# Mutating a minibinder against ribosomal protein uS17

The target was uS17, an RNA-binding protein of the small ribosomal subunit. The site was a surface of strands and nearby loops, where basic side chains mingled with small polar residues and valines. All structures and binding outcomes here were computed, not measured.

Target sequence: MTKPRDIGVEVQPPAHKWDGDPHDPFYGSLPVRGQLLQGIVVRARAQRTAVVKIERMKYDSKYERYQRRSSRIQAHSPASVGAREGDNVTIMECRPLSKTKSFVIIERRGA

Starting binder, 65 residues: SPEEEEDWRQVNRAFNRAADDAPDEVVVAFADAMDANPDDARAIKREFRRIVRRFGGEYRRYLPW

Predicted starting complex, target first:
Amino acid sequence: MTKPRDIGVEVQPPAHKWDGDPHDPFYGSLPVRGQLLQGIVVRARAQRTAVVKIERMKYDSKYERYQRRSSRIQAHSPASVGAREGDNVTIMECRPLSKTKSFVIIERRGA
Amino acid sequence: SPEEEEDWRQVNRAFNRAADDAPDEVVVAFADAMDANPDDARAIKREFRRIVRRFGGEYRRYLPW
Repeated sequence: MTKPRDIGVEVQPPAHKWDGDPHDPFYGSLPVRGQLLQGIVVRARAQRTAVVKIERMKYDSKYERYQRRSSRIQAHSPASVGAREGDNVTIMECRPLSKTKSFVIIERRGA
Repeated sequence: SPEEEEDWRQVNRAFNRAADDAPDEVVVAFADAMDANPDDARAIKREFRRIVRRFGGEYRRYLPW
């Protein structure tokens, strides 16, 4: 019965039921805004947290150019999206959800 | 408390350094320690030391403590 909210970006809608998570951007109360990043889930151990590997550009002052670098970000993983290890995902900035997380998975690609 | 906030800053700094540089298994181990201790920064700091000992002393460069 409950419809997912419009979160302000065009993404594949969540495929799974809400589990009551207040930090779910589609069914809970978490607003999302800011940077969108795409990456691959490296670890999805506990419910609600994933490690996502992303590529980014880092300026290398020694060689005065940008280098392609990979990094890893902890992100909130809503059950409604259902991201698993190896999945391509989109993560988006949100308010800090914990001392160590300020991103949330909003889309699972290629599901 | 100021001491607790500094511990959290140190944890986040160490994770960010590892996340930019370390092999996946080291980063995952750090992340697992953080997930296991969501409210205890000192416990995370102890676990990061154990992880560095396990994977190799070169990784202690990520730890400001």

The site included target R43, T49, V51, K53, S71, R72 and Q74 in strands, and K99 and T100 in loops. The binder approached with its first two helices and the loop between them. Each mutant was compared with the working design, meaning the best so far, and mutations always refer to the binder.

## 1. A31I/D32E

The A31I/D32E change seemed to hurt predicted binding. In helix 2, A31 had packed against target Q74, while D32 had only grazed target R43. The mutant could not be placed confidently. Isoleucine may have been too bulky for alanine's place, though the longer acid could also have contributed.

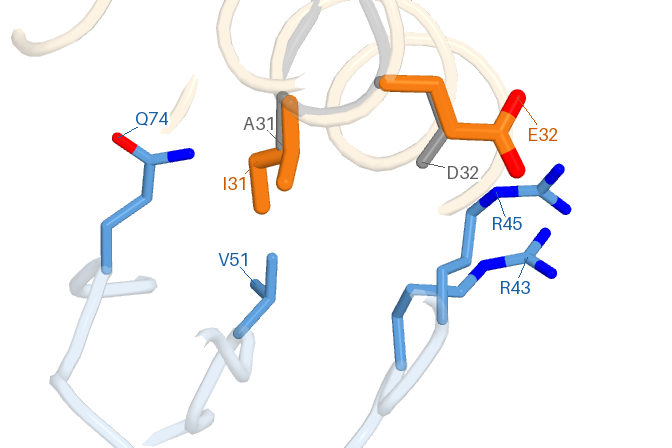
A31I/D32E overlaid on the earlier pose near target R43, V51 and Q74, with old side chains gray, new ones orange and target residues blue. These views use one predicted model apiece and draw its polar contacts as dashes; the text follows the consensus of the predictions, so the two can differ.

## 2. N12Q/D24Q

With N12Q/D24Q swapped in, the binder ended up far weaker in the prediction. N12, in helix 1, had hydrogen-bonded to the backbone of target K99, and D24, in helix 2, had formed salt bridges with target K53 and R72. No reliable pose remained. Glutamine lengthened both side chains and removed the charge at 24, plausibly disturbing both attachments.

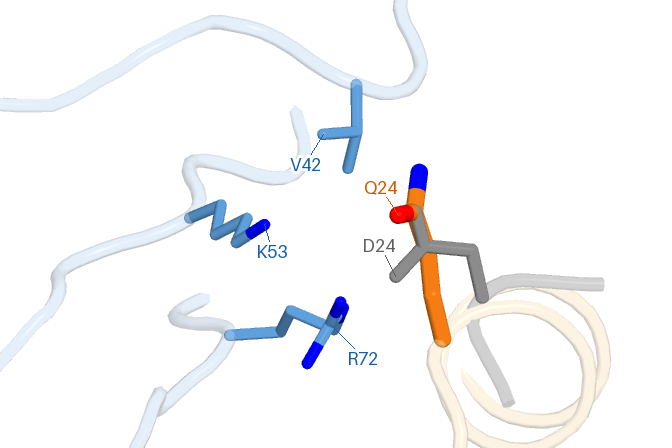
D24Q beside target V42, K53 and R72.

## 3. D20S/V27D/D35H

Evaluation of D20S/V27D/D35H placed its predicted binding far below the working design's. D20 had engaged target R56 and S71, V27 had rested against target R72, and D35 had contacted target T49 and Q74. The mutant's placement was uncertain. Losing two acids from a basic site while charging a packing position offered several possible causes.

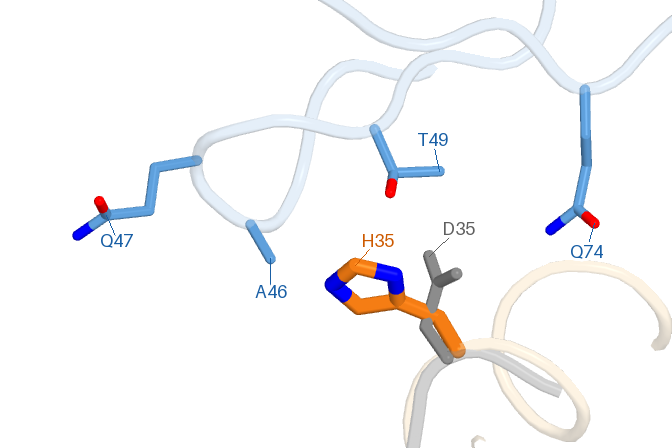
D35H overlaid on the earlier pose near target T49 and Q74.

## 4. A31K/D35E

The A31K/D35E change seemed to hurt badly in the model. Both original helix 2 residues had met target Q74, A31 by packing and D35 by a hydrogen bond, and the mutant found no dependable pose. Lysine brought bulk and positive charge toward a basic surface, while glutamate may have overshot the bond.

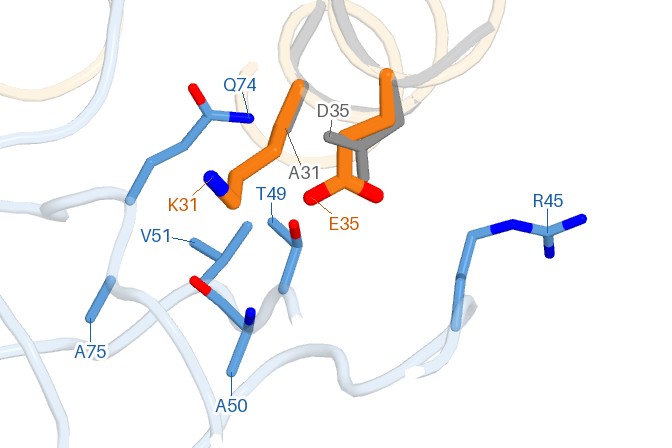
A31K/D35E overlaid on the earlier pose near target T49, V51 and Q74.

## 5. A19G/D21N

Swapping in A19G/D21N gave a stronger predicted binder, which became the working design. G19, in helix 1, kept alanine's backbone bonds to target R72 but lost its packing there and its bond to target S71. The backbone of binder A18 gained a bond to R72, which position 21 only brushed before and after. Removing the methyl group perhaps let the helix settle closer, although neither mutation was tested alone.

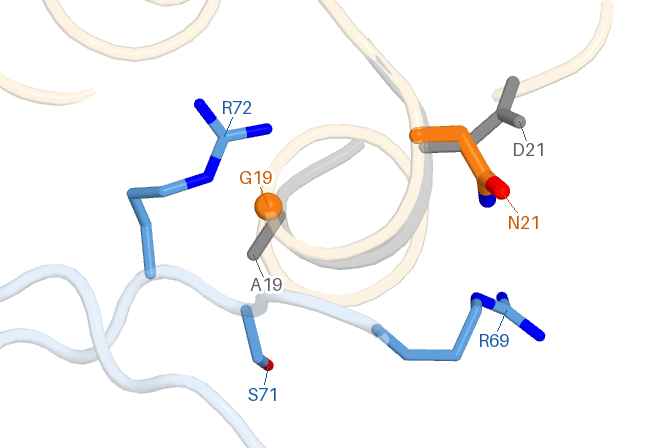
A19G/D21N near target R69, S71 and R72.

## 6. G19A/A31I

Evaluation of G19A/A31I put it far below the working design in predicted binding. G19 had bonded to target R72 through its backbone, and A31 had lightly touched target V51 and Q74. The pose became unreliable. Since the starting binder had docked with A19, and A31I had also accompanied a lost pose in mutant 1, isoleucine was the likelier culprit.

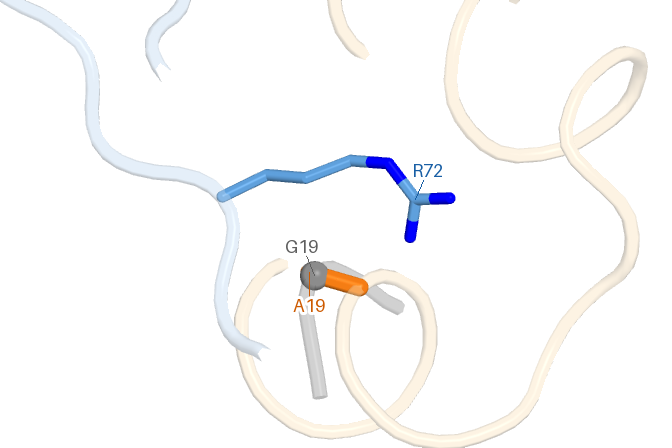
G19A beside target R72.

## 7. D20E/M34T

The D20E/M34T change seemed to help predicted binding and was carried forward. D20 had by then held only a hydrogen bond to target S71, whereas the longer E20 reached a salt bridge with target R56. In helix 2, T34 preserved methionine's packing on target T100 and added a hydrogen bond to target Q74, against which binder A31 packed again. Either new polar contact could have explained the gain.

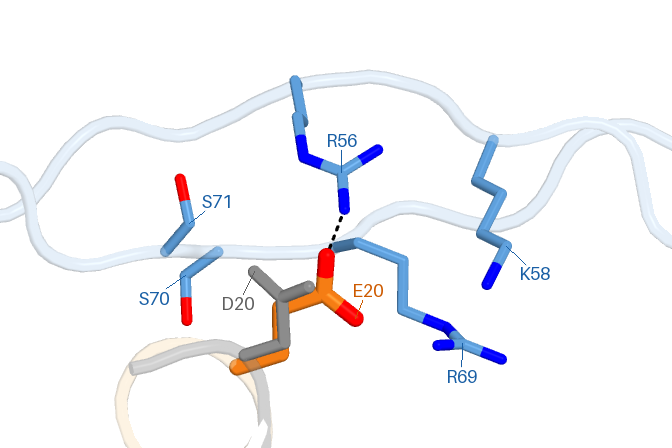
D20E near target R56, S70 and S71.

## 8. V11A/G19L/V28L

With V11A/G19L/V28L swapped in, modelled binding was much weaker. V11 had scarcely reached target T100, G19 had bonded to target R72, and V28 had packed against target R43. No trustworthy pose emerged. Leucine at 19 may have obstructed the close backbone approach, and a longer residue at 28 may have added crowding.

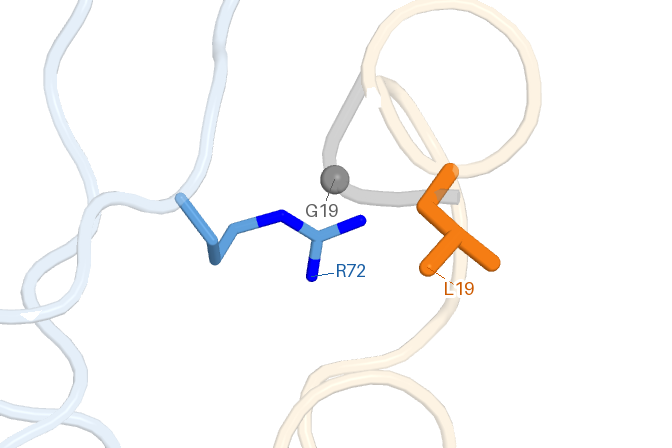
G19L overlaid on the earlier pose beside target R72.

## 9. D35Q/G57R/P64D

Evaluation of D35Q/G57R/P64D placed it above the working design in predicted binding, so it took over that role. D35 had by then formed a salt bridge with target R43. Q35 gave this up for a hydrogen bond to target Q74 and kept the packing on target T49. An amide can both donate and accept hydrogen bonds, which suits a glutamine partner. Position 57 in helix 4 and position 64 in a loop made no lasting target contact in either design, but indirect effects remained possible.

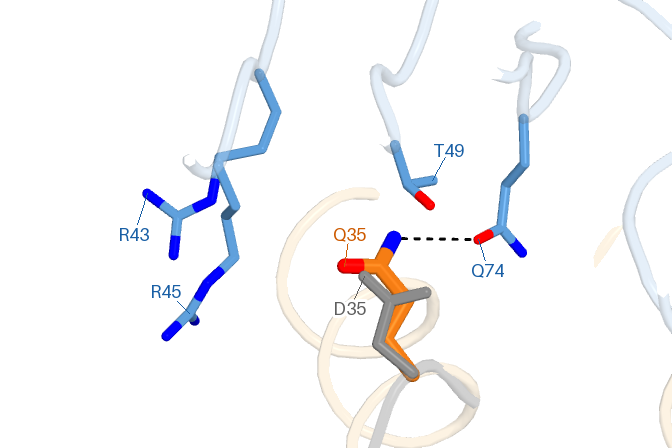
D35Q among target R43, R45, T49 and Q74.

## 10. D24V/T34I

The D24V/T34I change seemed to hurt predicted binding severely. V24 still packed on target V42 but lost the salt bridge to target R72. I34 still packed on target T100 but lost the hydrogen bond to target Q74. Binder A31 also lost its packing on Q74, while F15 gained contact with target I73. Nonpolar packing apparently could not replace the polar partnerships.

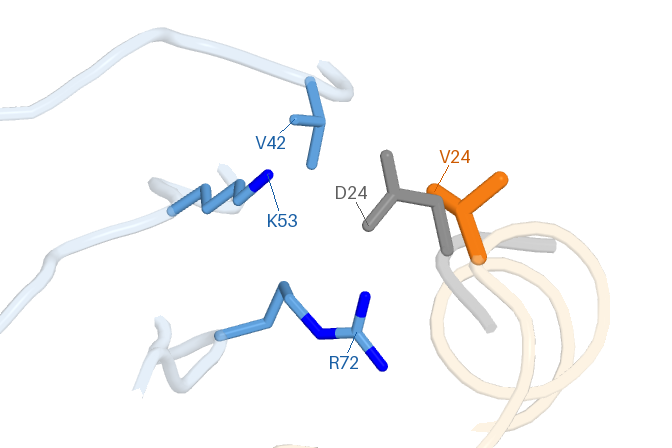
D24V beside target V42, K53 and R72.

## 11. F15I/Q35L

Swapping in F15I/Q35L left a far weaker predicted binder. F15, in helix 1, had packed against target Q74, but I15 met target T100 instead. L35 packed on target R45 and T49 and could not make glutamine's hydrogen bond to Q74. Both mutations thus withdrew from the same target residue, suggesting that it mattered.

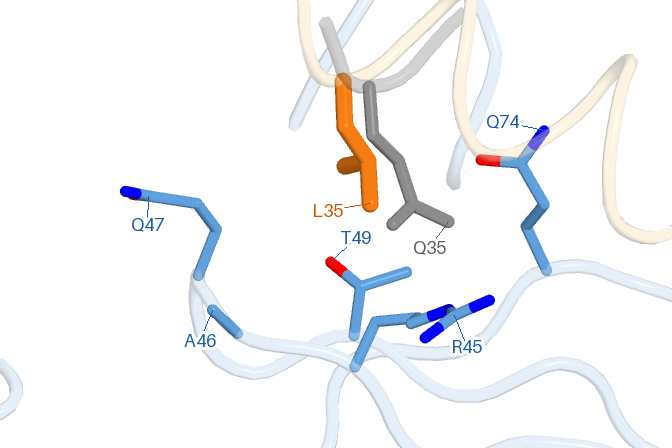
Q35L near target R45, T49 and Q74.

## 12. A22K/V28I

Evaluation of A22K/V28I put its expected binding far below the working design's. A22, in the connecting loop, had made a backbone bond to target R72, and V28 had lain against target R43. The mutant had no well-defined placement. Lysine may have been repelled by the arginine, or isoleucine may have fitted poorly.

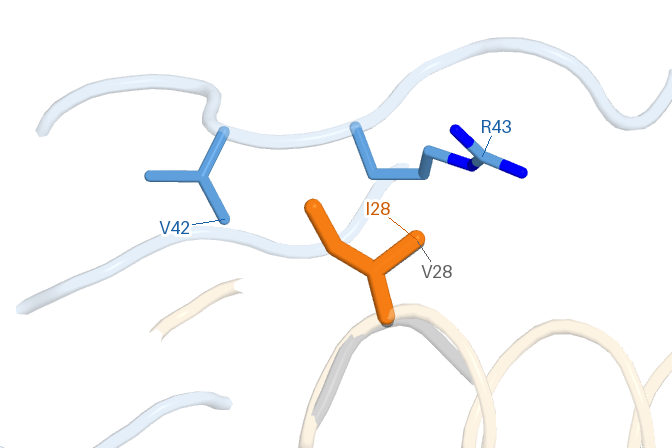
V28I beside target V42 and R43.

## 13. G19H/E20H

The G19H/E20H change seemed very damaging in the prediction. G19 had bonded to the backbone of target R72, while E20 had now packed on target S71 without the earlier salt bridge. Confidence in the pose was lost. Two rings probably crowded this close approach, and the binder also lost an acid.

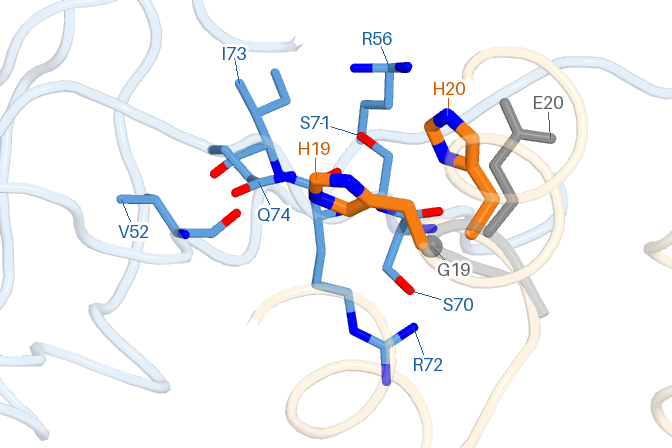
G19H/E20H overlaid on the earlier pose near target R56, S71 and R72.

## 14. F15Y/V27A

With F15Y/V27A swapped in, the binder was predicted to be much weaker. F15 had packed on target Q74 and V27 on target R72, and the mutant could not be docked with confidence. Tyrosine's hydroxyl may have lacked room or a partner, while alanine offered less surface to the arginine.

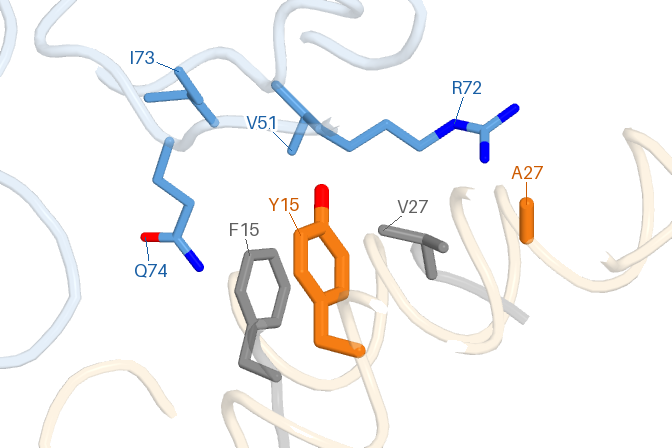
F15Y/V27A near target V51, R72, I73 and Q74.

## 15. G19E/D24E/A31Q

Evaluation of G19E/D24E/A31Q placed it far below the working design in modelled binding. G19 and D24 had both held target R72, and A31 had packed on target Q74. No convincing pose was found. The added negative charge might have suited this basic site, but all three side chains grew, so poor fit probably outweighed it.

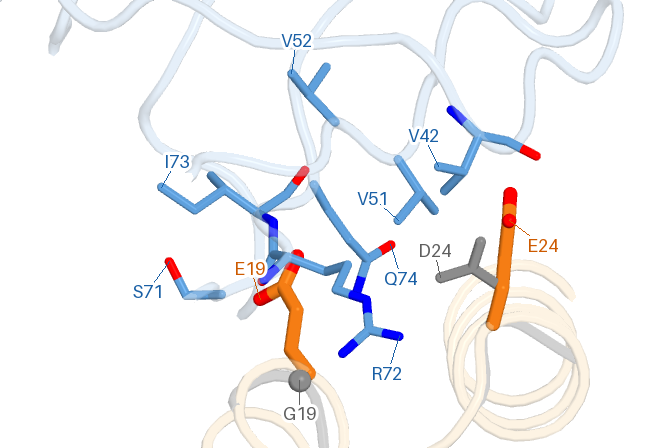
G19E/D24E overlaid on the earlier pose near target V42, S71 and R72.

## 16. V27F/V28A

The V27F/V28A change seemed to hurt predicted binding greatly. F27 kept the packing on target R72 and added target V51, and A28 still met target R43. Binder A18 gained a backbone bond to R72, and Q35 gained packing on target Q74. These contacts did not explain the loss.

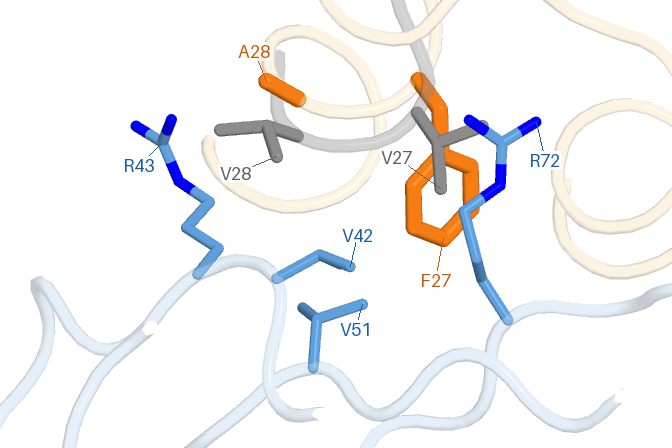
V27F/V28A near target V42, R43, V51 and R72.

## The final design

Mutant 9 was the best overall, carrying A19G/D20E/D21N/M34T/D35Q/G57R/P64D. Its predicted binding was far better than the starting binder's, and its modelled interface was confident.

Final sequence: SPEEEEDWRQVNRAFNRAGENAPDEVVVAFADATQANPDDARAIKREFRRIVRRFGREYRRYLDW

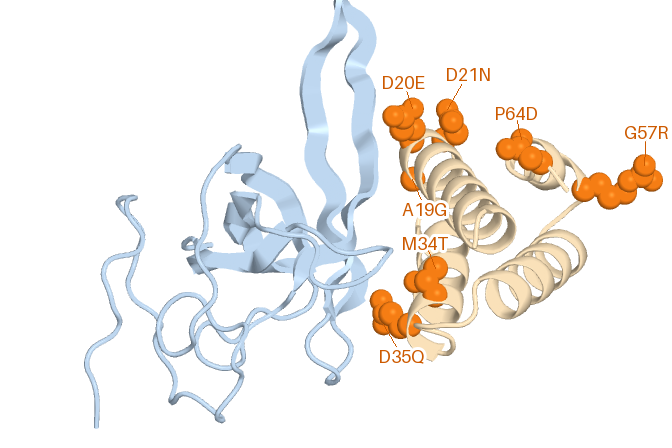
The final complex, with the target pale blue, the binder pale orange and side chains that differ from the start as orange spheres.

## What this target wanted

The predictions favored a close fit around target R72 and Q74. Because mutations always came in groups, the preferences at single positions remained inferences.

Around target R72, the favored binder had glycine at 19 and alanine at 22 making backbone bonds, aspartate at 24 for a salt bridge, and valine at 27 for packing. Around target Q74, it had phenylalanine at 15 and alanine at 31 for packing, with threonine at 34 and glutamine at 35 for hydrogen bonds.

At the edges, binder W8 and N12 held target K99, E20 lay against target S71, and V28 and D32 met target R43 by packing and a salt bridge, respectively.

The predictions disfavored mutants with side chains larger than alanine at 19 or 31, nonpolar replacements at 34 or 35, lysine at 22, or any tested replacement of F15, D24, V27 or V28. Even on this basic surface, they favored well-placed polar groups and closely fitting side chains over simply adding negative charge or bulk.